User: The target is a bacterial hydrogenase formation chaperone of the HypC/HybG/HupF family.

Target sequence: MCLAIPVRIMEIQEQMARVELDGVERLVSLALTPEAQLGDYVLIHTGYAISVLDEAEAMETLQLFDELEQASREVEEEERSRQEEDTARVEDAKTGLGGPTP

Starting binder: HRSRFEAYKRLLGYDISRARERGLDRLADLLERARNDPDDAEEHFEEFREAAIRILRNNGDVDDDDDLADILSILRAALLILRAYVRFIRKNQ

Structure prediction before any mutation:
């Protein structure tokens, strides 16, 4: 799972850190974040600690996810309204991605 | 520092490929631009963030929860790696 949640470094051995994610310990590489220290919060991507966060950066990460959740809720609300009366929702979704945006 | 710079660009490449596989070509193009133009990295991050939100709002025809969850997973990962890349560039300018 490519998690985007900040995790805390529990132990460092050379270029590897042990972190806890959902109660499971994992080893991640610090090759991209050699400045990381015990107790730091880091973002994990594909087995790497990709960023060392302070509290402000952790909050910014949560804000980014909140923005995506809000946008997703708008889509869900629109689909729910259509779906209550209609099941022909797929025909309108062809090549809208990457089209002109105002 | 140069090898870390190339490692970040390689990780961005992973997210670019995921976006293209899902048909998110506009977002993949923005990630490519951000990877190739580090001098304006902060503005590329904001541009990508806004485009991601706009795509979610304008593409309301995602017709099952697994597709939406998969798209959100791609967007979250891309935003994280792009922000990490931008911060790395800023610290090493």
């Amino acid at each position: 799972m490519c998690l985007a949640i900040p995790v805390r470094i529990m132990e460092i051995q050379e270029q590897m850190a042990r972190v806890e994610l959902d109660g499971v310990e994992r080893l991640v590489s610090l090759a991209l974040t050699p400045e990381a220290q015990l107790g730091d919060y880091v973002l994990i991507h594909t087995g790497y600690a990709i960023s060392v966060l302070d509290e402000a950066e952790a909050m910014e990460t949560l804000q980014l996810f909140d923005e995506l959740e809000q946008a997703s809720r708008e889509v869900e609300e629109e689909e729910r309204s259509r779906q209550e009366e209609d099941t022909a929702r797929v025909e309108d979704a062809k090549t809208g991605l990457g089209g002109p945006t105002p | 520092h140069r090898s870390r710079f190339e490692a970040y660009k390689r990780l961005l490449g992973y997210d670019i490929s995921r976006a293209r596989e899902r048909g998110l070509d506009r977002l993949a193009d923005l990630l490519e631009r951000a990877r190739n133009d580090p001098d304006d990295a902060e503005e590329h991050f904001e541009e990508f963030r806004e485009a991601a939100i706009r795509i979610l709002r304008n593409n309301g025809d995602v017709d099952d929860d697994d597709d939406l969850a998969d798209i959100l997973s791609i967007l979250r990962a891309a935003l994280l790696i792009l922000r990490a890349y931008v911060r790395f560039i800023r610290k090493n300018q």

Advisor: All structures and binding changes here are computed predictions, not laboratory measurements.

User: The first trial changes binder leucine 75 to glutamine, in helix 4, where it grazes target Leu68. Does the variant outperform the starting design, our reference?

Advisor: No, it is predicted to underperform, with no reliable placement on the target. A polar amide may suit this greasy spot poorly.

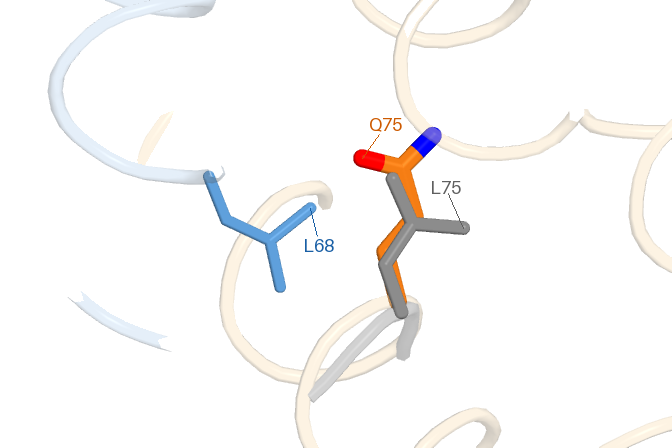
Leucine 75 to glutamine near target Leu68, with the old side chain gray, the new one orange and target residues blue. Throughout, dashed lines are the polar contacts of just the one model drawn; a bond that most other predictions lack is treated as absent in the text.

User: Would arginine 22 to valine, isoleucine 81 to alanine and arginine 83 to valine compromise the binder's hold? Arg22 has no steady partner; in helix 4, Ile81 meets target His45 and Ile50, and Arg83 meets target Leu64.

Advisor: Yes, likely compromising it. No dependable complex emerges. Lost packing could explain this, though no replacement is isolated.

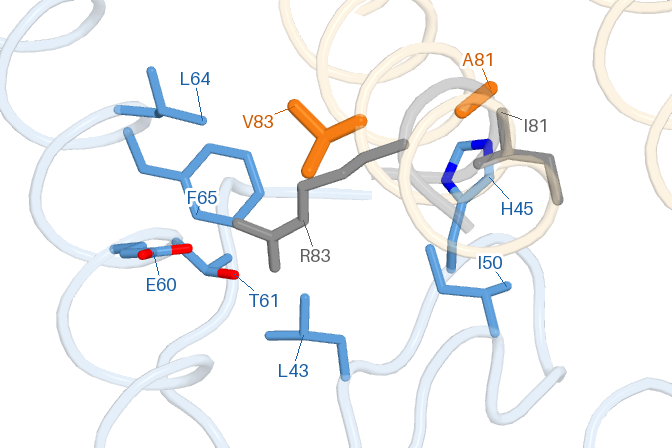
Arginine 83 to valine and isoleucine 81 to alanine, with target His45, Ile50 and Leu64.

User: Leu80, in binder helix 4, rests against target Ala4 and Phe65. If the reference acquires leucine 80 to alanine, which way would binding move?

Advisor: Upward, most likely, making this the new reference. Ala80 still touches target Phe65, and binder Arg83 gains a hydrogen bond to target Glu57's backbone. The smaller side chain may let the helix settle closer.

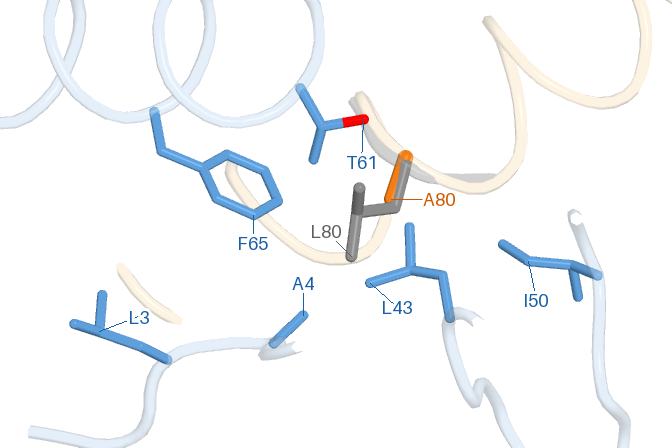
Leucine 80 to alanine, with target Ala4, Leu43 and Phe65.

User: Binder Arg83 now also pairs with target Glu57 and Glu60, hydrogen-bonds to Thr61 and leans on Leu64. Does arginine 83 to proline outperform the reference?

Advisor: No, predicted binding falls sharply, and the placement becomes uncertain. Proline lacks a backbone amide hydrogen and probably disrupts helix 4.

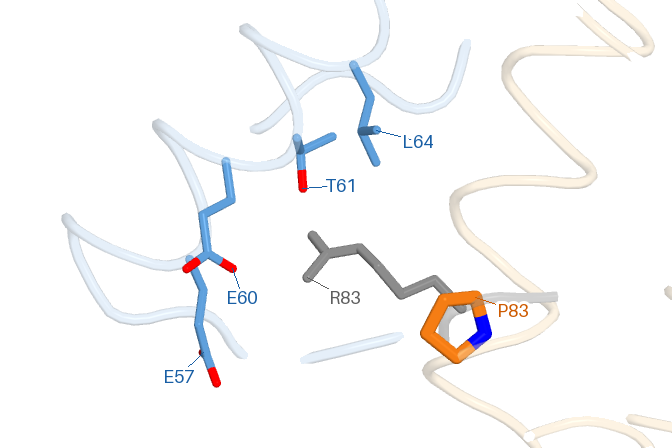
Arginine 83 to proline, with target Glu57, Glu60, Thr61 and Leu64.

User: Would arginine 2 to methionine, arginine 4 to glutamine and lysine 91 to arginine loosen the hold? Only Arg4, in helix 1, has steady contacts, touching target Leu32 and Pro34 and hydrogen-bonding to Leu32's backbone.

Advisor: Unlikely; the hold would probably tighten, and all three carry forward. Gln4 hydrogen-bonds to target Ala31's backbone while still touching Leu32. Met2 brushes target Tyr48, and Arg91 brushes target Leu32 and Glu35. These modest changes don't clearly explain the gain.

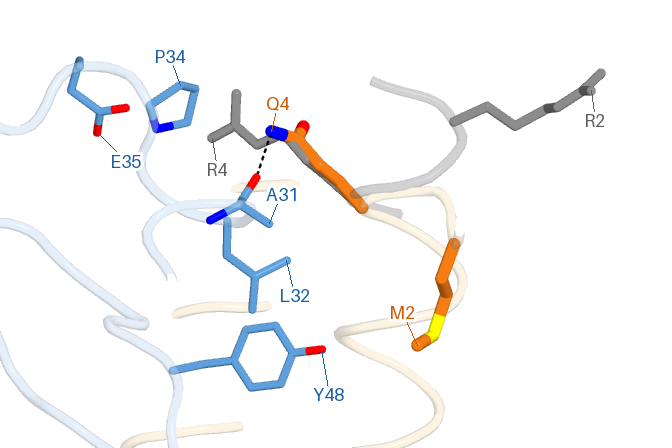
Arginine 4 to glutamine and arginine 2 to methionine, with target Ala31, Leu32 and Tyr48.

User: Where would binding go with leucine 11 to phenylalanine, aspartate 15 to methionine and glycine 60 to glutamate? In helix 1, Leu11 contacts target Tyr48 and Asp15 hydrogen-bonds to target His45; the loop residue Gly60 skims target Val75.

Advisor: Most likely upward, giving a new reference. Phe11 nestles against target Leu32, His45 and Ile50, Met15 meets target Cys2, and Glu60 has no steady partner. Binder Arg18 and Ser73 also reach Cys2, while Gln4 switches to target Ile50's backbone and Gln4 and Tyr8 leave Leu32. Fuller nonpolar coverage may help, but the credit is shared.

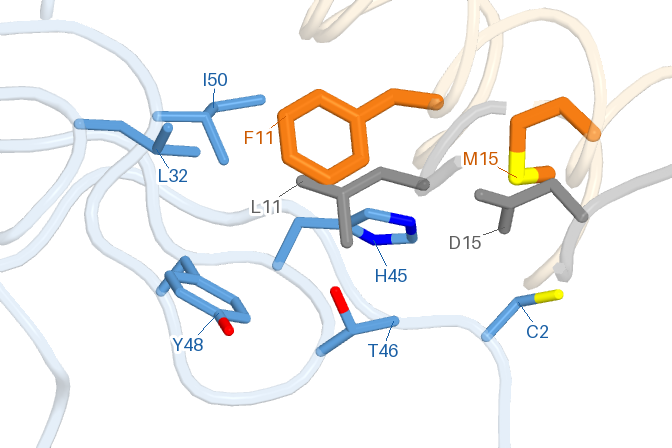
Leucine 11 to phenylalanine and aspartate 15 to methionine, with target Cys2, Leu32, His45 and Ile50.

User: Does combining arginine 18 to lysine, arginine 49 to alanine and isoleucine 74 to histidine beat the reference? Arg18 and, faintly, Ile74 touch target Cys2; Arg49, in helix 3, forms a salt bridge with target Glu67.

Advisor: No, it is predicted to underperform badly, without a trustworthy binding arrangement. Losing the salt bridge is one possible cause.

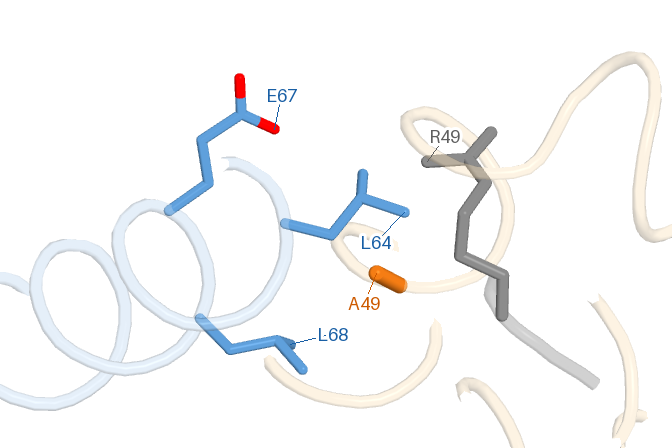
Arginine 49 to alanine, with target Leu64, Glu67 and Leu68.

User: Would phenylalanine 11 to leucine, tyrosine 14 to leucine and alanine 84 to leucine compromise the hold? Phe11 covers target Leu32, His45 and Ile50; Tyr14 meets target Cys2 and His45; Ala84 grazes target Leu43 and Ser51.

Advisor: Yes, probably severely, and no reliable complex appears. Removing both rings may leave target His45 poorly covered, or Leu84 may crowd the interface.

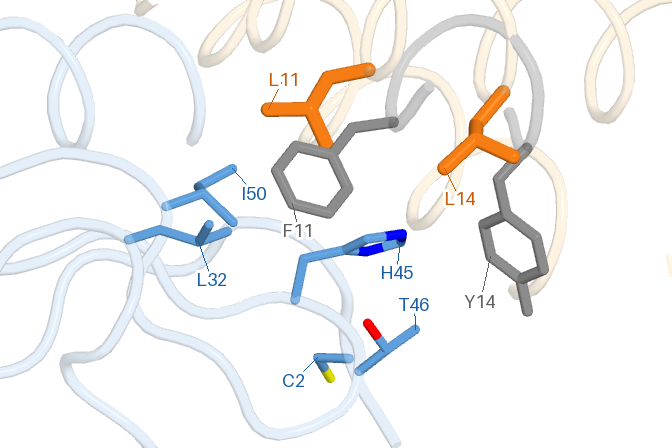
Phenylalanine 11 to leucine and tyrosine 14 to leucine, with target Cys2, His45 and Ile50.

User: With only phenylalanine 11 to tyrosine, at that same patch, which way would binding move?

Advisor: Steeply downward, most likely. Tyr11 keeps target Leu32 and Ile50 but loses His45. Binder Ile81 gains target Ile50, yet Gln4 loses its hydrogen bond, and Arg18 and Ala77 leave target Cys2. The added hydroxyl apparently fits poorly and may shift the binder.

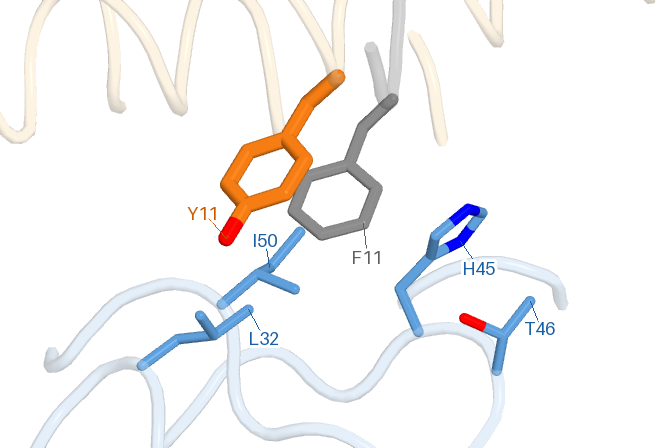
Phenylalanine 11 to tyrosine, with target Leu32, His45 and Ile50.

User: Does the variant with phenylalanine 11 to methionine, isoleucine 74 to methionine and alanine 84 to isoleucine outperform the reference? Phe11 fills that patch, Ile74 skims target Cys2, and Ala84 skims target Leu43 and Ser51.

Advisor: No, its predicted binding is far weaker. Met11 keeps only target Ile50, and Met74 has no steady contact. Ile84 presses against target Leu43, Ile50 and Ser51, but the Gln4, Arg18 and Ala77 contacts vanish again. A flexible chain may substitute poorly for the flat ring.

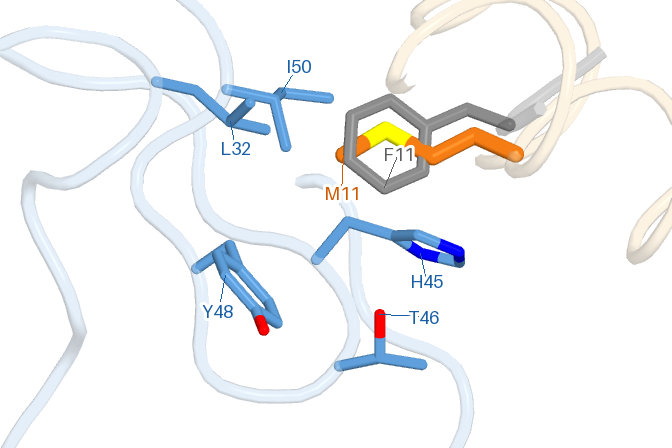
Phenylalanine 11 to methionine, with target Leu32, His45 and Ile50.

User: Would phenylalanine 5 to methionine, phenylalanine 11 to leucine and arginine 91 to lysine weaken the hold? Phe5 has no regular partner, Phe11 sits as before, and Arg91, in helix 4, now pairs with target Glu57.

Advisor: Yes, likely by a wide margin, with no convincing placement. This again suggests Phe11 matters, though the other replacements may contribute.

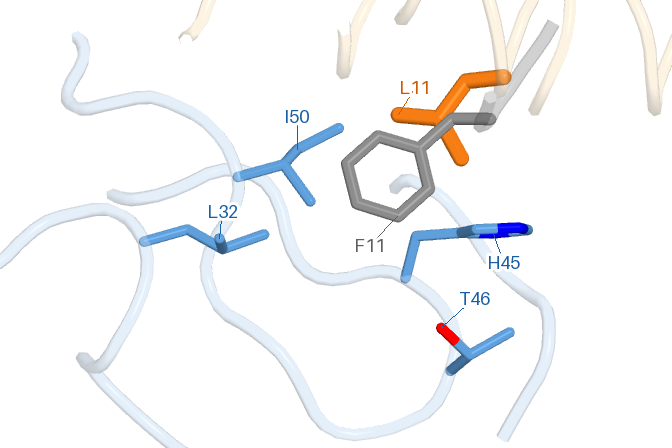
Phenylalanine 11 to leucine, with target Leu32, His45 and Ile50.

User: Binder Arg76, in helix 4, lies against target Phe65. Given arginine 76 to lysine, where would binding head?

Advisor: Upward, most likely, and this becomes the reference. Lys76 keeps target Phe65 and forms a salt bridge with Glu69, as arginine did in the starting design. The shorter side chain may suit the current spacing better.

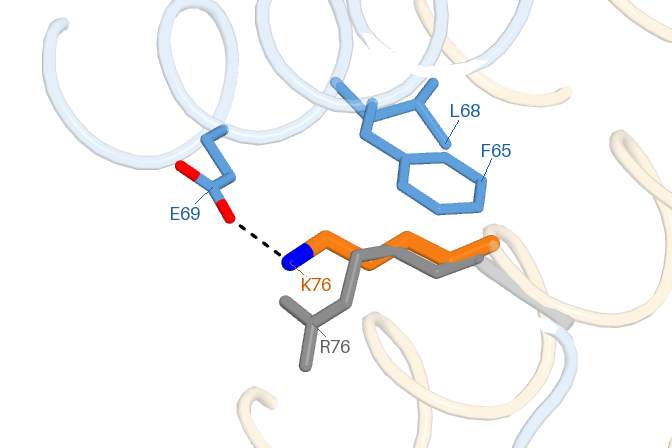
Arginine 76 to lysine, with target Phe65 and Glu69.

User: Does a variant with glutamine 4 to tyrosine, methionine 15 to leucine and alanine 52 to arginine do better? Gln4 hydrogen-bonds to target Ile50's backbone, Met15 touches target Cys2, and Ala52, in helix 3, brushes target Leu68.

Advisor: No, it is predicted to do much worse, and its position is unresolved. The bulkier tyrosine or arginine might not fit.

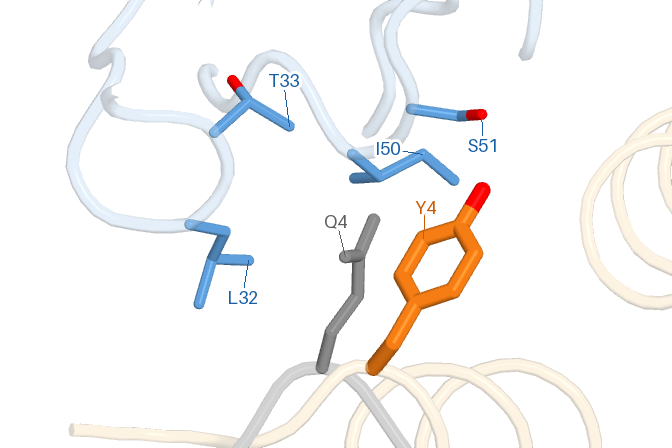
Glutamine 4 to tyrosine, overlaid on the reference's pose, with target Leu32, Ile50 and Ser51.

User: Would arginine 83 to leucine compromise the hold? Arg83 currently pairs with target Glu60 and rests on Leu64.

Advisor: Unlikely; the hold probably stays the same, and the reference stands. Leu83 lies against target Glu60 without a salt bridge. The charge seems dispensable here, so proline's earlier cost more plausibly came from the backbone.

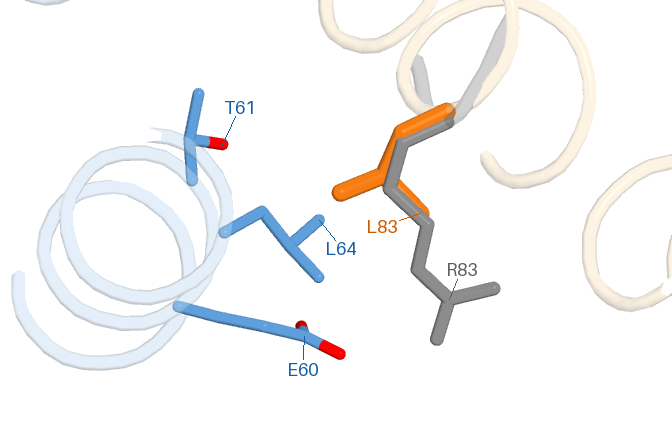
Arginine 83 to leucine, with target Glu60 and Leu64.

User: Which way would tyrosine 8 to isoleucine, aspartate 63 to lysine and serine 73 to methionine move binding? Tyr8 hydrogen-bonds to target Ser51 and Ile50's backbone, Ser73 to target Cys2's backbone, and the loop residue Asp63 has no steady partner.

Advisor: Far downward, most likely. Ile8 only grazes target Ile50, Met73 only grazes Cys2, and Lys63 stays unengaged. Binder Arg83 also leaves target Leu64, and Arg91 leaves target Glu57. The lost hydroxyls may have helped align the binder.

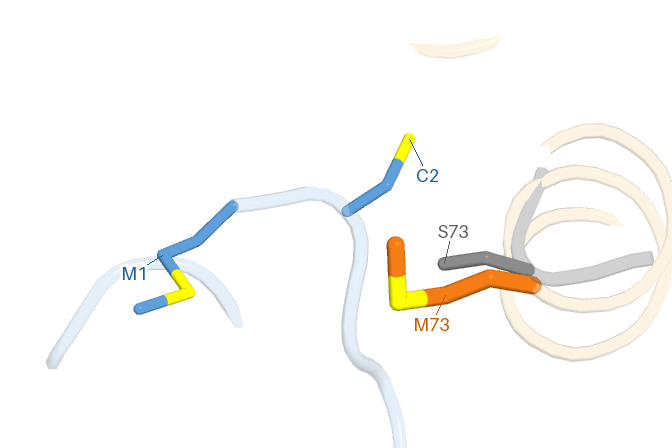
Serine 73 to methionine, with target Met1 and Cys2.

User: Does combining arginine 18 to leucine, arginine 83 to glycine and arginine 91 to histidine outperform the reference? These arginines respectively contact target Cys2, Glu60 with Leu64, and Glu57.

Advisor: No, predicted binding drops greatly. Leu18 only brushes target Cys2, while Gly83 and His91 lack steady contacts. Binder Phe45 also loses target Leu64, and Arg87 its salt bridge with target Glu60. Glycine may loosen the helix, compounding the loss of positive charge.

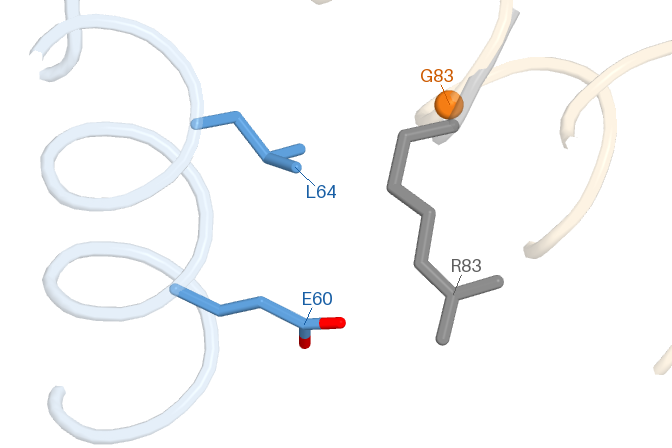
Arginine 83 to glycine, with target Glu60 and Leu64.

User: Which design is best overall, and what does this target want?

Advisor: The reference that acquired Lys76 is predicted to bind far better than the start, with a confidently modelled interface. It also carries Met2, Gln4, Phe11, Met15, Glu60, Ala80 and Arg91.

Final binder: HMSQFEAYKRFLGYMISRARERGLDRLADLLERARNDPDDAEEHFEEFREAAIRILRNNEDVDDDDDLADILSILKAALAILRAYVRFIRRNQ

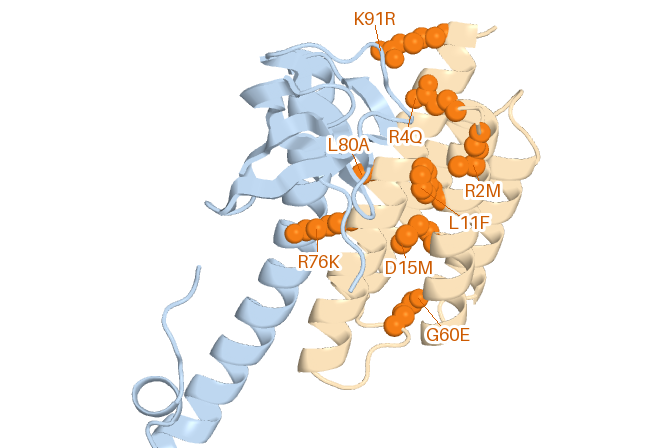
The final complex, with the target pale blue, the binder pale orange and side chains that differ from the start as orange spheres.

The predictions favor phenylalanine at binder position 11, covering target Leu32, His45 and Ile50, with binder Tyr14, Met15 and Arg18 around target Cys2. Hydrogen bonds from binder Gln4, Tyr8 and Ser73 appear useful, although none was changed alone.

Along the target's helical face, they favor nonpolar binder residues, including Phe45, Leu56, Leu72 and Leu79, against target Leu64 and Leu68, and a small alanine at position 80 beside target Phe65. Positive side chains at binder positions 49, 57, 76, 87 and 91 meet the surrounding glutamates, with lysine preferred at 76; position 83 accepts arginine or leucine.

They disfavor tyrosine at 11, glutamine at 75 and proline at 83. Combinations that enlarge Ala84 or remove several arginines are also predicted to bind much more weakly.